Editing a nanobody against a MafI family immunity protein

A phenylalanine juts from a helix of our target, a MafI family immunity protein from Sphingomonas, with a tryptophan one turn before it and a tyrosine one turn after. The starting nanobody lies across this aromatic ridge, while its CDR3 loop reaches a neighbouring helix. Nobody has measured binding here: every structure and outcome is computed.

The target sequence: MNDIAHRVRTLGLGFTDRIESWRLGFALEYIDFNELPLAFETLYTYIDEYSEKISSTEFRELNELSQLLNTPLNSVTRGGLTDLISDQD

The starting nanobody: EVQLVESGGGLVQPGGSLRLSCAASGYGFDIVARGWYRQAPGKGREFVAAINFLGLTRYADSVKGRFTISRDNSKNTVYLQMNSLRAEDTAVYYCAAEVREGGLREYWGQGTQVTVSS

Predicted starting complex, target first:
């Protein structure tokens, strides 16, 4: 459980140049209030809505965390994340 | 769908105060966060303050200590109390809400003018 929370936080901190700091702040604060599924859902939504691109590594982490948290991504992001993938890193 | 209506803007002298209100209306909404942005002529839209459903707040550095965001859930309304107003606070202030509808969707009000002038 703590490992998953750490992975969500680490993922979110990788977006400081792509997502506004107050948004990331709220998403990550949900972890501290025992709302880990909400934290991940919120972060996922912000990545889908506000990030111009993500790496293949970030995409894989999102899918793995979705499975670990039993949080359905397909109902939230209709393939839009695959359109964001940039293989430059 | 959510509709946002701002009120409380106007003309005020430097050092004065205003309270902006943003009432949310609509049907079946699950608001996660609400906040305020502002836009001065010739400038980009700037974050001012936000409050989430847990009651946690965030402020731009330029307004910390002078502006306070609060909410009244019984009225589905958020407030921005603006104290010690300065000329540089002159802008159109926009209310925004983040609503969970199969993902977060952002709604914006029409804006209310705040003018700080002697």
């Amino acid at each position: 459980m703590n490992d998953i929370a750490h992975r969500v936080r680490t993922l979110g901190l990788g977006f400081t140049d792509r997502i506004e700091s107050w948004r990331l702040g709220f998403a990550l604060e949900y972890i501290d209030f025992n709302e880990l599924p909400l934290a991940f859902e919120t972060l996922y939504t912000y990545i889908d809505e506000y990030s111009e691109k993500i790496s293949s590594t970030e995409f894989r982490e999102l899918n793995e965390l979705s499975q670990l948290l039993n949080t359905p991504l397909n109902s939230v992001t209709r393939g839009g994340l695959t359109d964001l993938i940039s293989d430059q890193d | 769908e959510v509709q946002l209506v701002e009120s409380g803007g106007g003309l005020v002298q430097p050092g004065g105060s205003l309270r902006l209100s943003c009432a949310a209306s609509g049907y079946g909404f699950d608001i996660v966060a609400r906040g305020w942005y502002r836009q001065a002529p010739g400038k980009g839209r700037e974050f001012v303050a936000a409050i989430n459903f847990l009651g946690l707040t965030r402020y731009a550095d330029s307004v910390k200590g002078r502006f306070t965001i609060s909410r009244d859930n019984s009225k589905n309304t958020v407030y921005l109390q603006m104290n010690s107003l300065r000329a540089e606070d002159t802008a159109v202030y926009y209310c925004a809400a983040e609503v969970r509808e199969g993902g977060l969707r952002e709604y914006w009000g029409q804006g209310t003018q705040v003018t700080v002038s002697s």

Numbering runs sequentially along each chain, with no antibody scheme. Each round edits the parent sequence, meaning the best nanobody so far.

1. Would p.Asn52Phe, p.Phe53Tyr and p.Glu106Asp tighten or loosen the grip on the target? Prediction: loosen it greatly. In the parent sequence, Asn52 rests on target Phe26, binder Phe53 meets target Tyr30 and Leu38, and binder Glu106 bonds to target Arg23 and Tyr50. The variant cannot be placed reliably. Crowding at 52 or a shorter acid at 106 could be responsible.

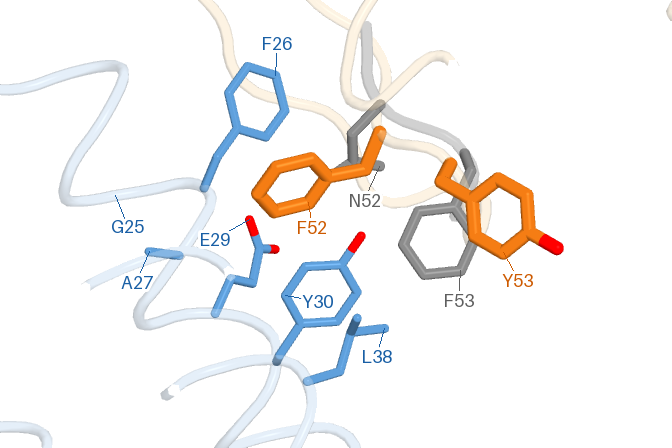
The edits p.Asn52Phe and p.Phe53Tyr near target Phe26, Tyr30 and Leu38, with old side chains gray, new ones orange and target residues blue. Only one of the repeated predictions is pictured each time, with dashes for its possible hydrogen bonds; only those that persist from model to model count as bonds in the text.

2. Take p.Ala33Val, p.Arg58Lys and p.Gly103Arg: good idea or bad idea for binding? Prediction: good idea, affinity rises. Binder Val33 keeps alanine's contact with target Phe26, perhaps covering the ring better. Binder Lys58, like arginine, lies along target Trp22, Gly25 and Phe26 and pairs with Glu29. Binder Arg103 only grazes the target, and binder Tyr37 loses its hydrogen bond to target Trp22. No contact clearly explains the gain. All three edits enter the parent sequence.

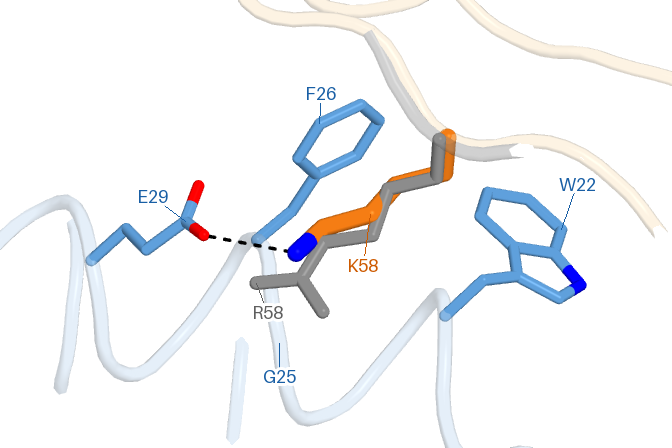
The edit p.Arg58Lys beside target Trp22, Gly25, Phe26 and Glu29.

3. If we adopt p.Leu56Lys, p.Lys58Leu and p.Arg100Tyr, are they worth keeping? Prediction: no, binding declines steeply. Binder Lys58 and Arg100 form salt bridges with target Glu29 and Glu41 respectively, which their neutral replacements cannot do. Meanwhile, binder Leu56, against target Phe33, gives way to a charge. No dependable complex emerges, and any of these changes might be why.

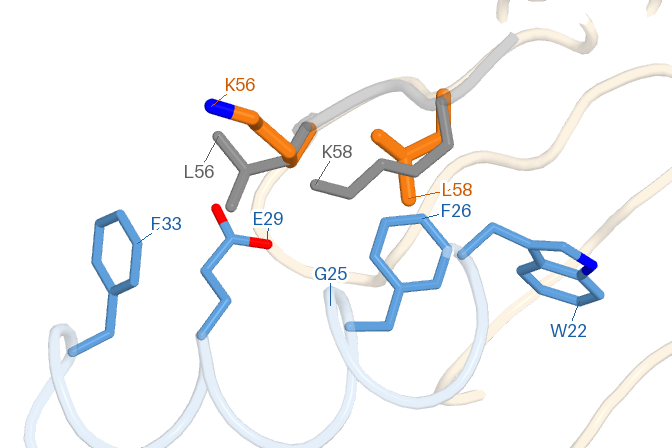
The edits p.Lys58Leu and p.Leu56Lys with target Trp22, Phe26, Glu29 and Phe33.

4. Is a variant with p.Leu54Val, p.Leu56Ile and p.Arg103Asn worth synthesizing for tighter binding? Prediction: no, it probably binds worse. Binder Leu54 reaches target Phe33, whereas the shorter valine finds no lasting contact. Binder Ile56 keeps target Phe33 but trades Glu29 for Phe26, and binder Asn103 merely brushes target Asn74. Lost reach at 54 is one plausible cost.

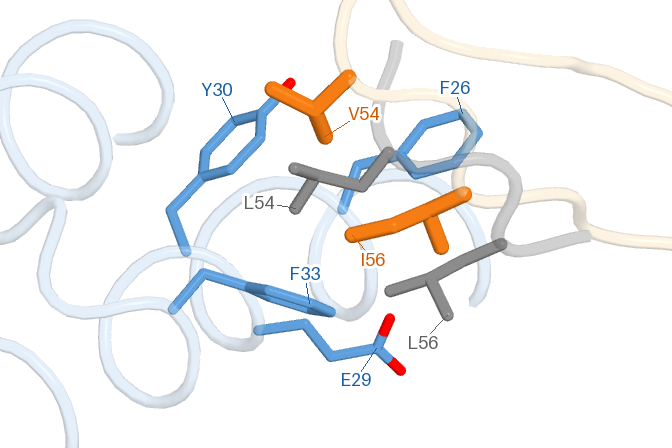
The edits p.Leu56Ile and p.Leu54Val near target Phe26, Glu29, Tyr30 and Phe33.

5. Would p.Ile51Phe, p.Asn52Gly and p.Phe53Gln tighten or loosen the grip? Prediction: tighten it greatly. Binder Gln53 stays against target Tyr30 and Leu38 and adds a hydrogen bond to Tyr30 involving the backbone. Binder Phe51 and Gly52 hardly meet the target, yet binder Leu54 gains target Tyr30 and Glu35, and binder Val33 gains target Trp22. Binder Leu104 loses target Thr42. Glycine may let CDR2 settle closer, though no edit is tested alone. All three join the parent sequence.

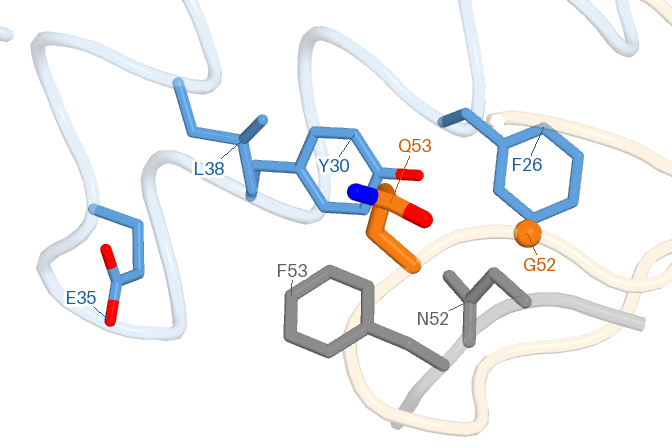
The edits p.Phe53Gln and p.Asn52Gly with target Phe26, Tyr30, Glu35 and Leu38.

6. Now p.Leu56Arg with p.Arg103Gly: good idea or bad? Prediction: bad idea; binding drops sharply. In the new parent sequence, Leu56 nestles among target Phe26, Glu29, Tyr30 and Phe33, while binder Arg103 pairs with target Asp48 and leans on Val76. The variant has no trustworthy placement, possibly because it pushes a charge among the rings while giving up a salt bridge.

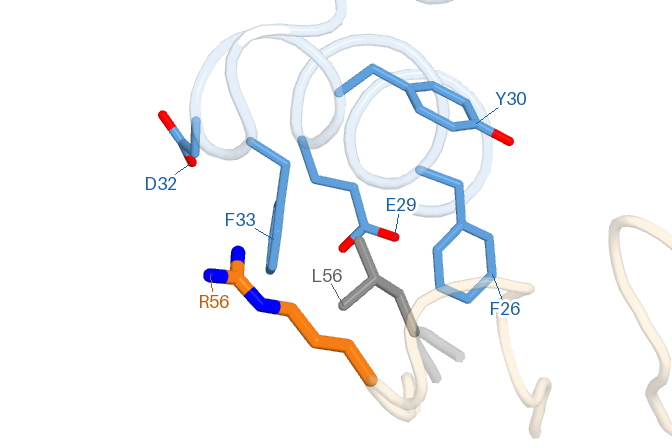
The edit p.Leu56Arg among target Phe26, Glu29, Tyr30 and Phe33.

7. Suppose we make p.Leu54Gly and p.Leu56Ile: should we keep them? Prediction: no, binding declines severely. Binder Leu54 now covers target Tyr30, Phe33, Glu35 and Leu38, and glycine has no side chain to do that job. The variant's position becomes uncertain. Since Ile56 still docks in round 4, suspicion leans toward the glycine, although the parent sequence differs.

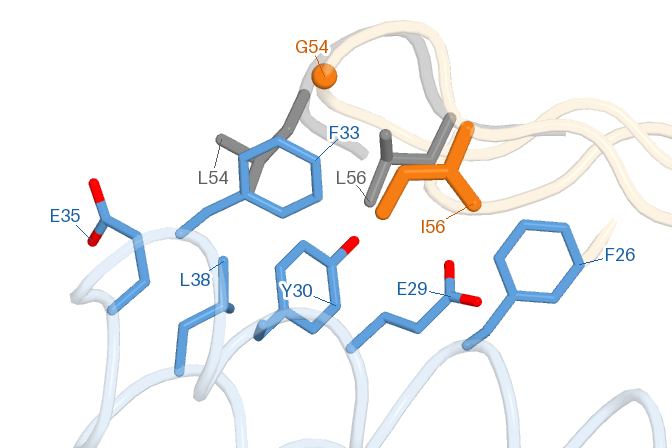
The edits p.Leu56Ile and p.Leu54Gly beside target Phe26, Tyr30, Phe33 and Leu38.

8. For tighter binding, is it worth making p.Leu56Arg, p.Arg103Gly and p.Glu106Pro together? Prediction: no, this probably binds far worse. We repeat round 6 and also remove the binder carboxylate that engages target Arg23 and Tyr50. Again no convincing complex appears. Because the other two edits already fare badly, we cannot read off proline's own cost.

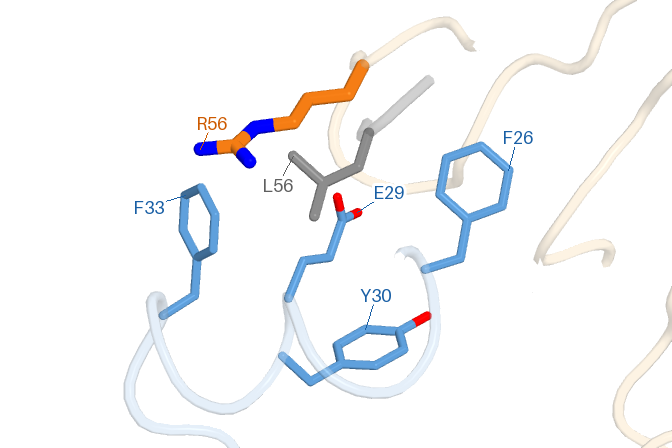
The edit p.Leu56Arg shown with target Phe26, Glu29, Tyr30 and Phe33.

9. Do p.Gln53Leu, p.Leu54Tyr and p.Arg103Lys tighten or loosen the hold? Prediction: loosen it considerably. Binder Leu53 still meets target Tyr30 and Leu38, but the backbone hydrogen bond disappears. Binder Tyr54 gains a hydrogen bond to target Glu35 while losing Leu38. Binder Lys103 keeps target Asp48 but leaves Val76, and binder Leu56 slips off target Glu29. One new bond apparently cannot repay these scattered losses.

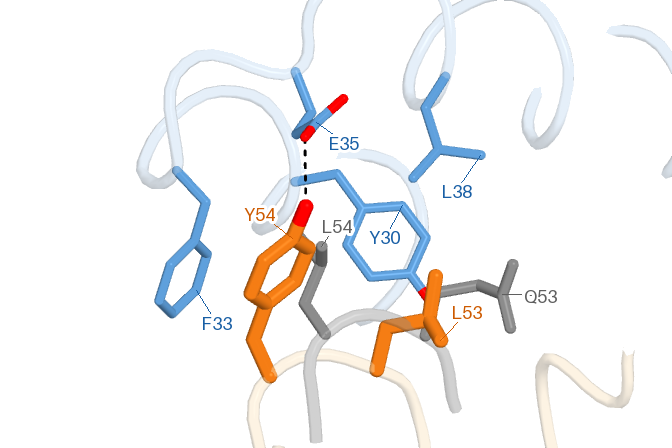
The edits p.Leu54Tyr and p.Gln53Leu near target Tyr30, Phe33, Glu35 and Leu38.

10. What about p.Thr57Val, p.Glu98Ser and p.Arg100Thr: good idea or bad? Prediction: bad idea; binding drops a long way. Binder Thr57 only skims target Phe26, but binder Glu98 pairs with target Arg23 and hydrogen-bonds to Tyr46, and binder Arg100 pairs with target Glu41. Short, neutral side chains cannot replace those salt bridges, which may be why the variant finds no clear seat.

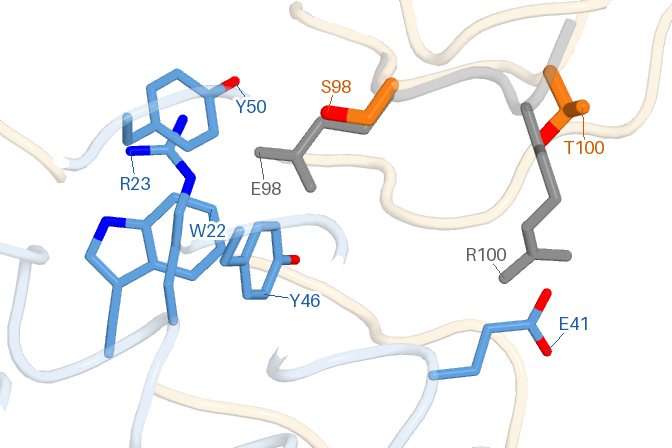
The edits p.Glu98Ser and p.Arg100Thr, overlaid on the parent sequence's pose, with target Arg23, Glu41 and Tyr46.

11. Would p.Gly52Arg and p.Arg103Asn be worth keeping? Prediction: no, binding declines heavily. Binder Gly52 sits just within reach of target Phe26 and Tyr30, where arginine may be too bulky, as phenylalanine may be in round 1. Binder Asn103 also lacks the charge to pair with target Asp48. Without a reliable structure, both explanations remain inferences.

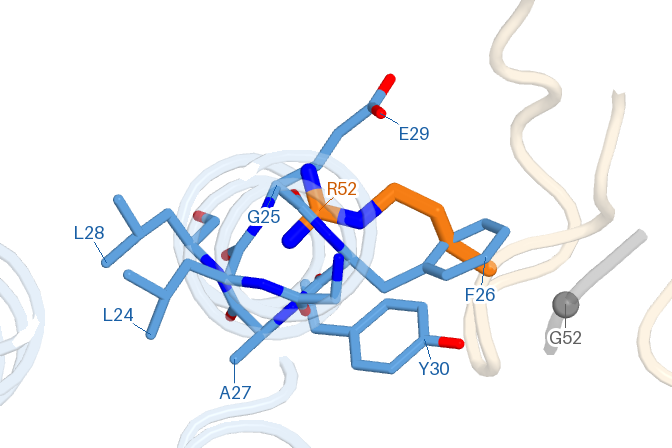
The edit p.Gly52Arg, overlaid on the parent sequence's pose, near target Phe26, Glu29 and Tyr30.

12. Should we synthesize p.Leu56Lys with p.Gly102Asp and p.Arg103Glu if we want tighter binding? Prediction: no, it probably binds much worse. Binder Leu56 again yields its aromatic niche to a charge. Binder Gly102, which brushes target Asn74, becomes acidic, as does binder Arg103, the partner of target Asp48. Repulsion is plausible, but the modelled complex is too uncertain to show it.

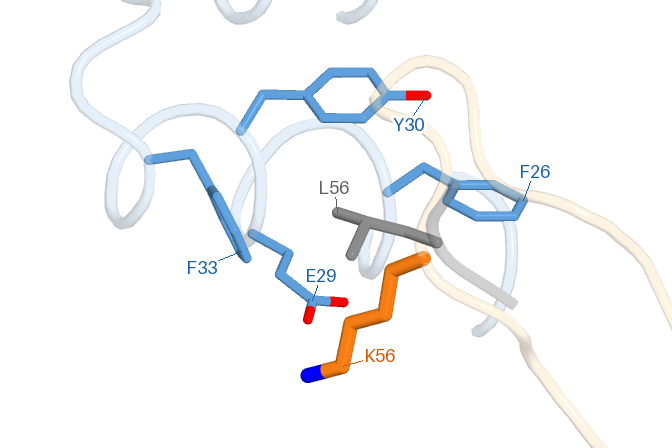
The edit p.Leu56Lys, placed in the parent sequence's pose, among target Phe26, Glu29, Tyr30 and Phe33.

13. Would p.Gln53Met, p.Leu56Trp and p.Lys58Met tighten or loosen the grip? Prediction: loosen it drastically. Binder Met58 cannot inherit lysine's salt bridge to target Glu29, binder Trp56 may overfill leucine's niche, and binder Met53 removes an amide beside target Tyr30. No credible docking results, so hydrophobic side chains alone seem insufficient, even on an aromatic surface.

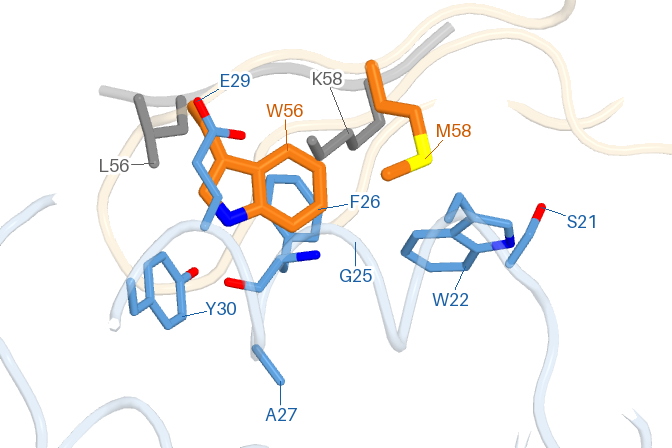
The edits p.Leu56Trp and p.Lys58Met, overlaid on the parent sequence's pose, with target Trp22, Phe26, Glu29 and Tyr30.

14. Consider p.Ala50Tyr, p.Gln53Trp and p.Lys58Leu: good idea or bad? Prediction: bad idea; binding plunges. Binder Ala50 fits against target Trp22 and Phe26, and binder Gln53 against target Tyr30 and Leu38. Large rings may crowd these sites, and binder Leu58 offers target Glu29 no charge. The variant's orientation is unresolved, so we cannot assign blame.

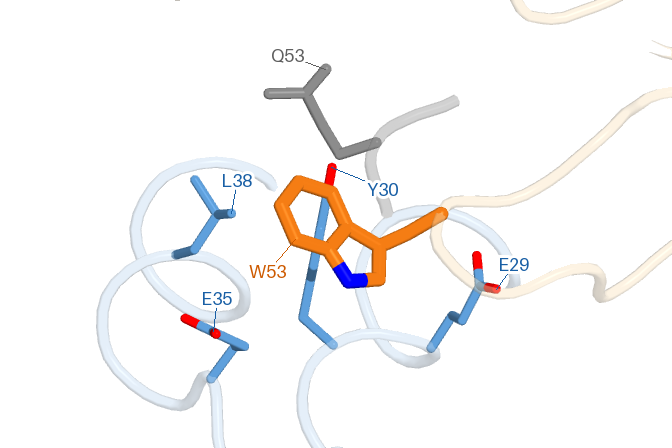
The edit p.Gln53Trp beside target Glu29, Tyr30, Glu35 and Leu38.

15. If we introduce p.Gly52Arg, p.Leu54Trp and p.Gly102Glu, do they earn their place? Prediction: no, binding declines sharply. Arginine again replaces binder Gly52 beside target Phe26 and Tyr30, while a broad ring replaces binder Leu54 between target Phe33 and Leu38. Binder position 102, near target Asn74, turns acidic. Crowding in CDR2 is a reasonable guess, with no dependable geometry to confirm it.

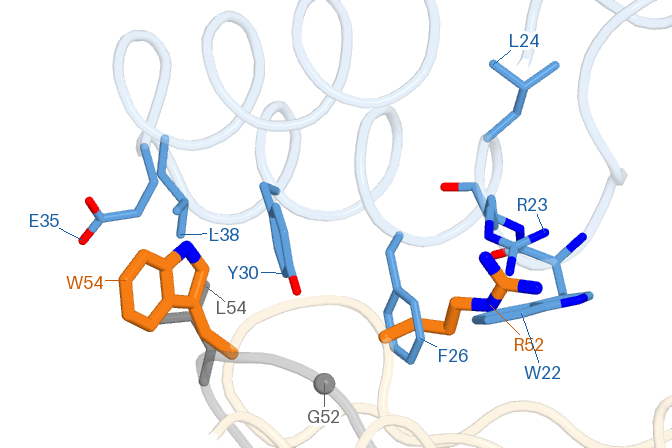
The edits p.Gly52Arg and p.Leu54Trp, placed in the parent sequence's pose, near target Phe26, Tyr30, Glu35 and Leu38.

16. Is a variant with p.Gly55Asp and p.Glu101Arg worth synthesizing for tighter binding? Prediction: yes, it likely binds better. Neither position contacts the target consistently, before or after. However, binder Arg100 now lies against target Glu41 and Thr45 and hydrogen-bonds to Thr42, while binder Leu104 leaves target Thr45. The charge reversal at 101 might reposition CDR3 along this acidic helix, but direct contacts do not explain the gain. Both edits enter the parent sequence.

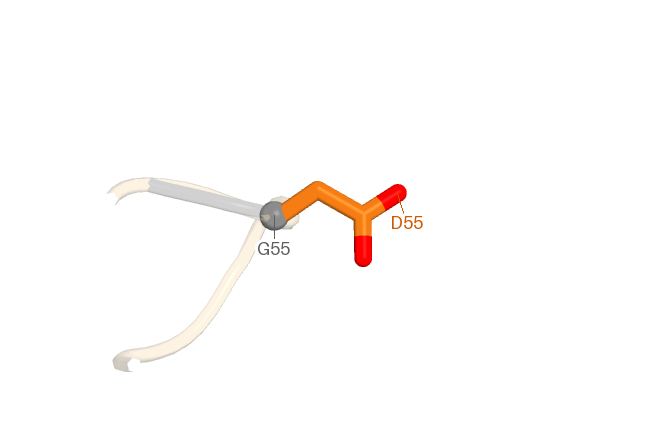
The edit p.Gly55Asp, with no target residue near enough to draw.

17. Will p.Gln53Arg and p.Leu56Ile tighten or loosen the hold? Prediction: loosen it. Both new residues keep their predecessors' partners, including the backbone hydrogen bond with target Tyr30. Farther away, binder Tyr37 loses its packing against target Trp22 and binder Arg100 its hydrogen bond to target Thr42, though binder Leu104 regains target Thr45. A small shift across the interface may be the cost.

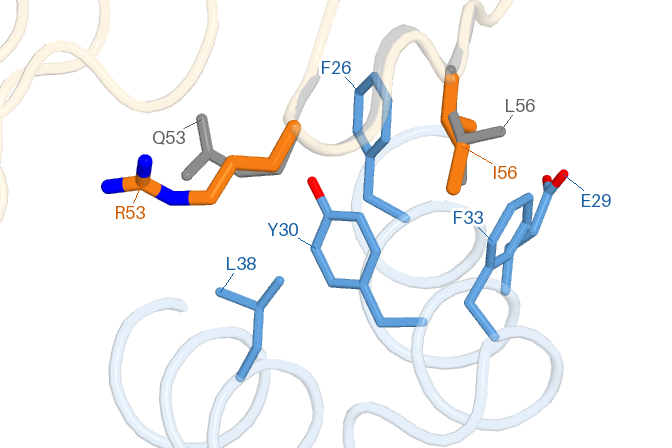
The edits p.Leu56Ile and p.Gln53Arg with target Phe26, Tyr30, Phe33 and Leu38.

18. And p.Phe51Trp, p.Gln53Asn and p.Leu56Phe: good idea or bad? Prediction: bad idea; binding drops steeply. The edited positions retain their contacts, but binder Leu54 comes away from target Tyr30 and Phe33, perhaps displaced by the larger rings. Binder Arg100 again loses its bond to target Thr42, while binder Leu104 recovers target Thr45. The parent sequence stands.

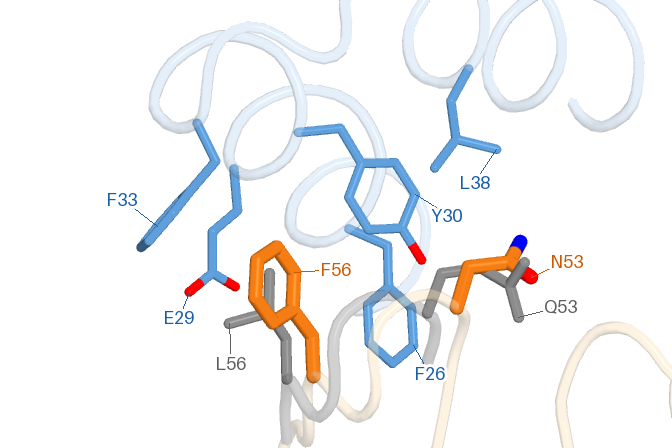
The edits p.Leu56Phe and p.Gln53Asn near target Phe26, Tyr30, Phe33 and Leu38.

The best design comes from round 16 and carries p.Ala33Val, p.Ile51Phe, p.Asn52Gly, p.Phe53Gln, p.Gly55Asp, p.Arg58Lys, p.Glu101Arg and p.Gly103Arg. It is predicted to bind far better than the starting nanobody, through a confidently modelled interface.

Its sequence: EVQLVESGGGLVQPGGSLRLSCAASGYGFDIVVRGWYRQAPGKGREFVAAFGQLDLTKYADSVKGRFTISRDNSKNTVYLQMNSLRAEDTAVYYCAAEVRRGRLREYWGQGTQVTVSS

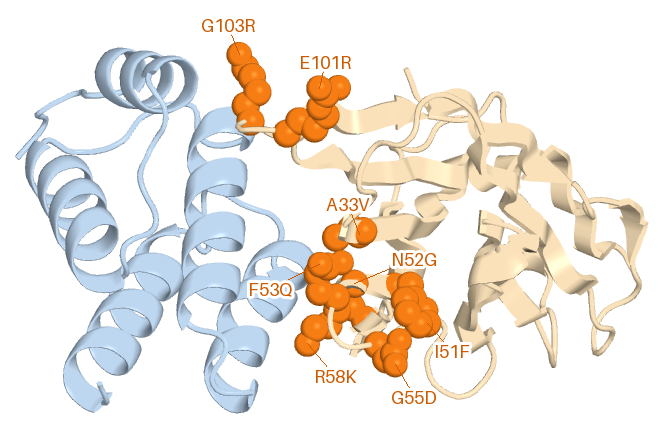
The whole final complex, with the target pale blue, the binder pale orange and side chains that differ from the start as orange spheres.

So what does this target want? Over its Trp22, Phe26, Tyr30 and Phe33, the predictions favor modest aliphatic side chains: binder Val33, Ala50, Leu54 and Leu56, supported by framework Tyr37 and Phe47. They favor glycine at binder position 52 and glutamine at 53, which arrive together with Phe51.

Around that core, they favor complementary charges and hydrogen bonds: binder Lys58 for target Glu29, binder Glu98 and Glu106 for target Arg23, Tyr46 and Tyr50, and binder Arg100 along target Glu41, Thr42 and Thr45. Binder Arg103 rests on target Val76, and binder Leu104 on target Tyr46, Glu49 and Tyr50.

The predictions disfavor binders with bulk at 50 or 52, replacements for either leucine at 54 and 56, or uncharged residues in place of the salt-bridging ones. Every round changes several residues at once, so each of these preferences is inferred from combinations.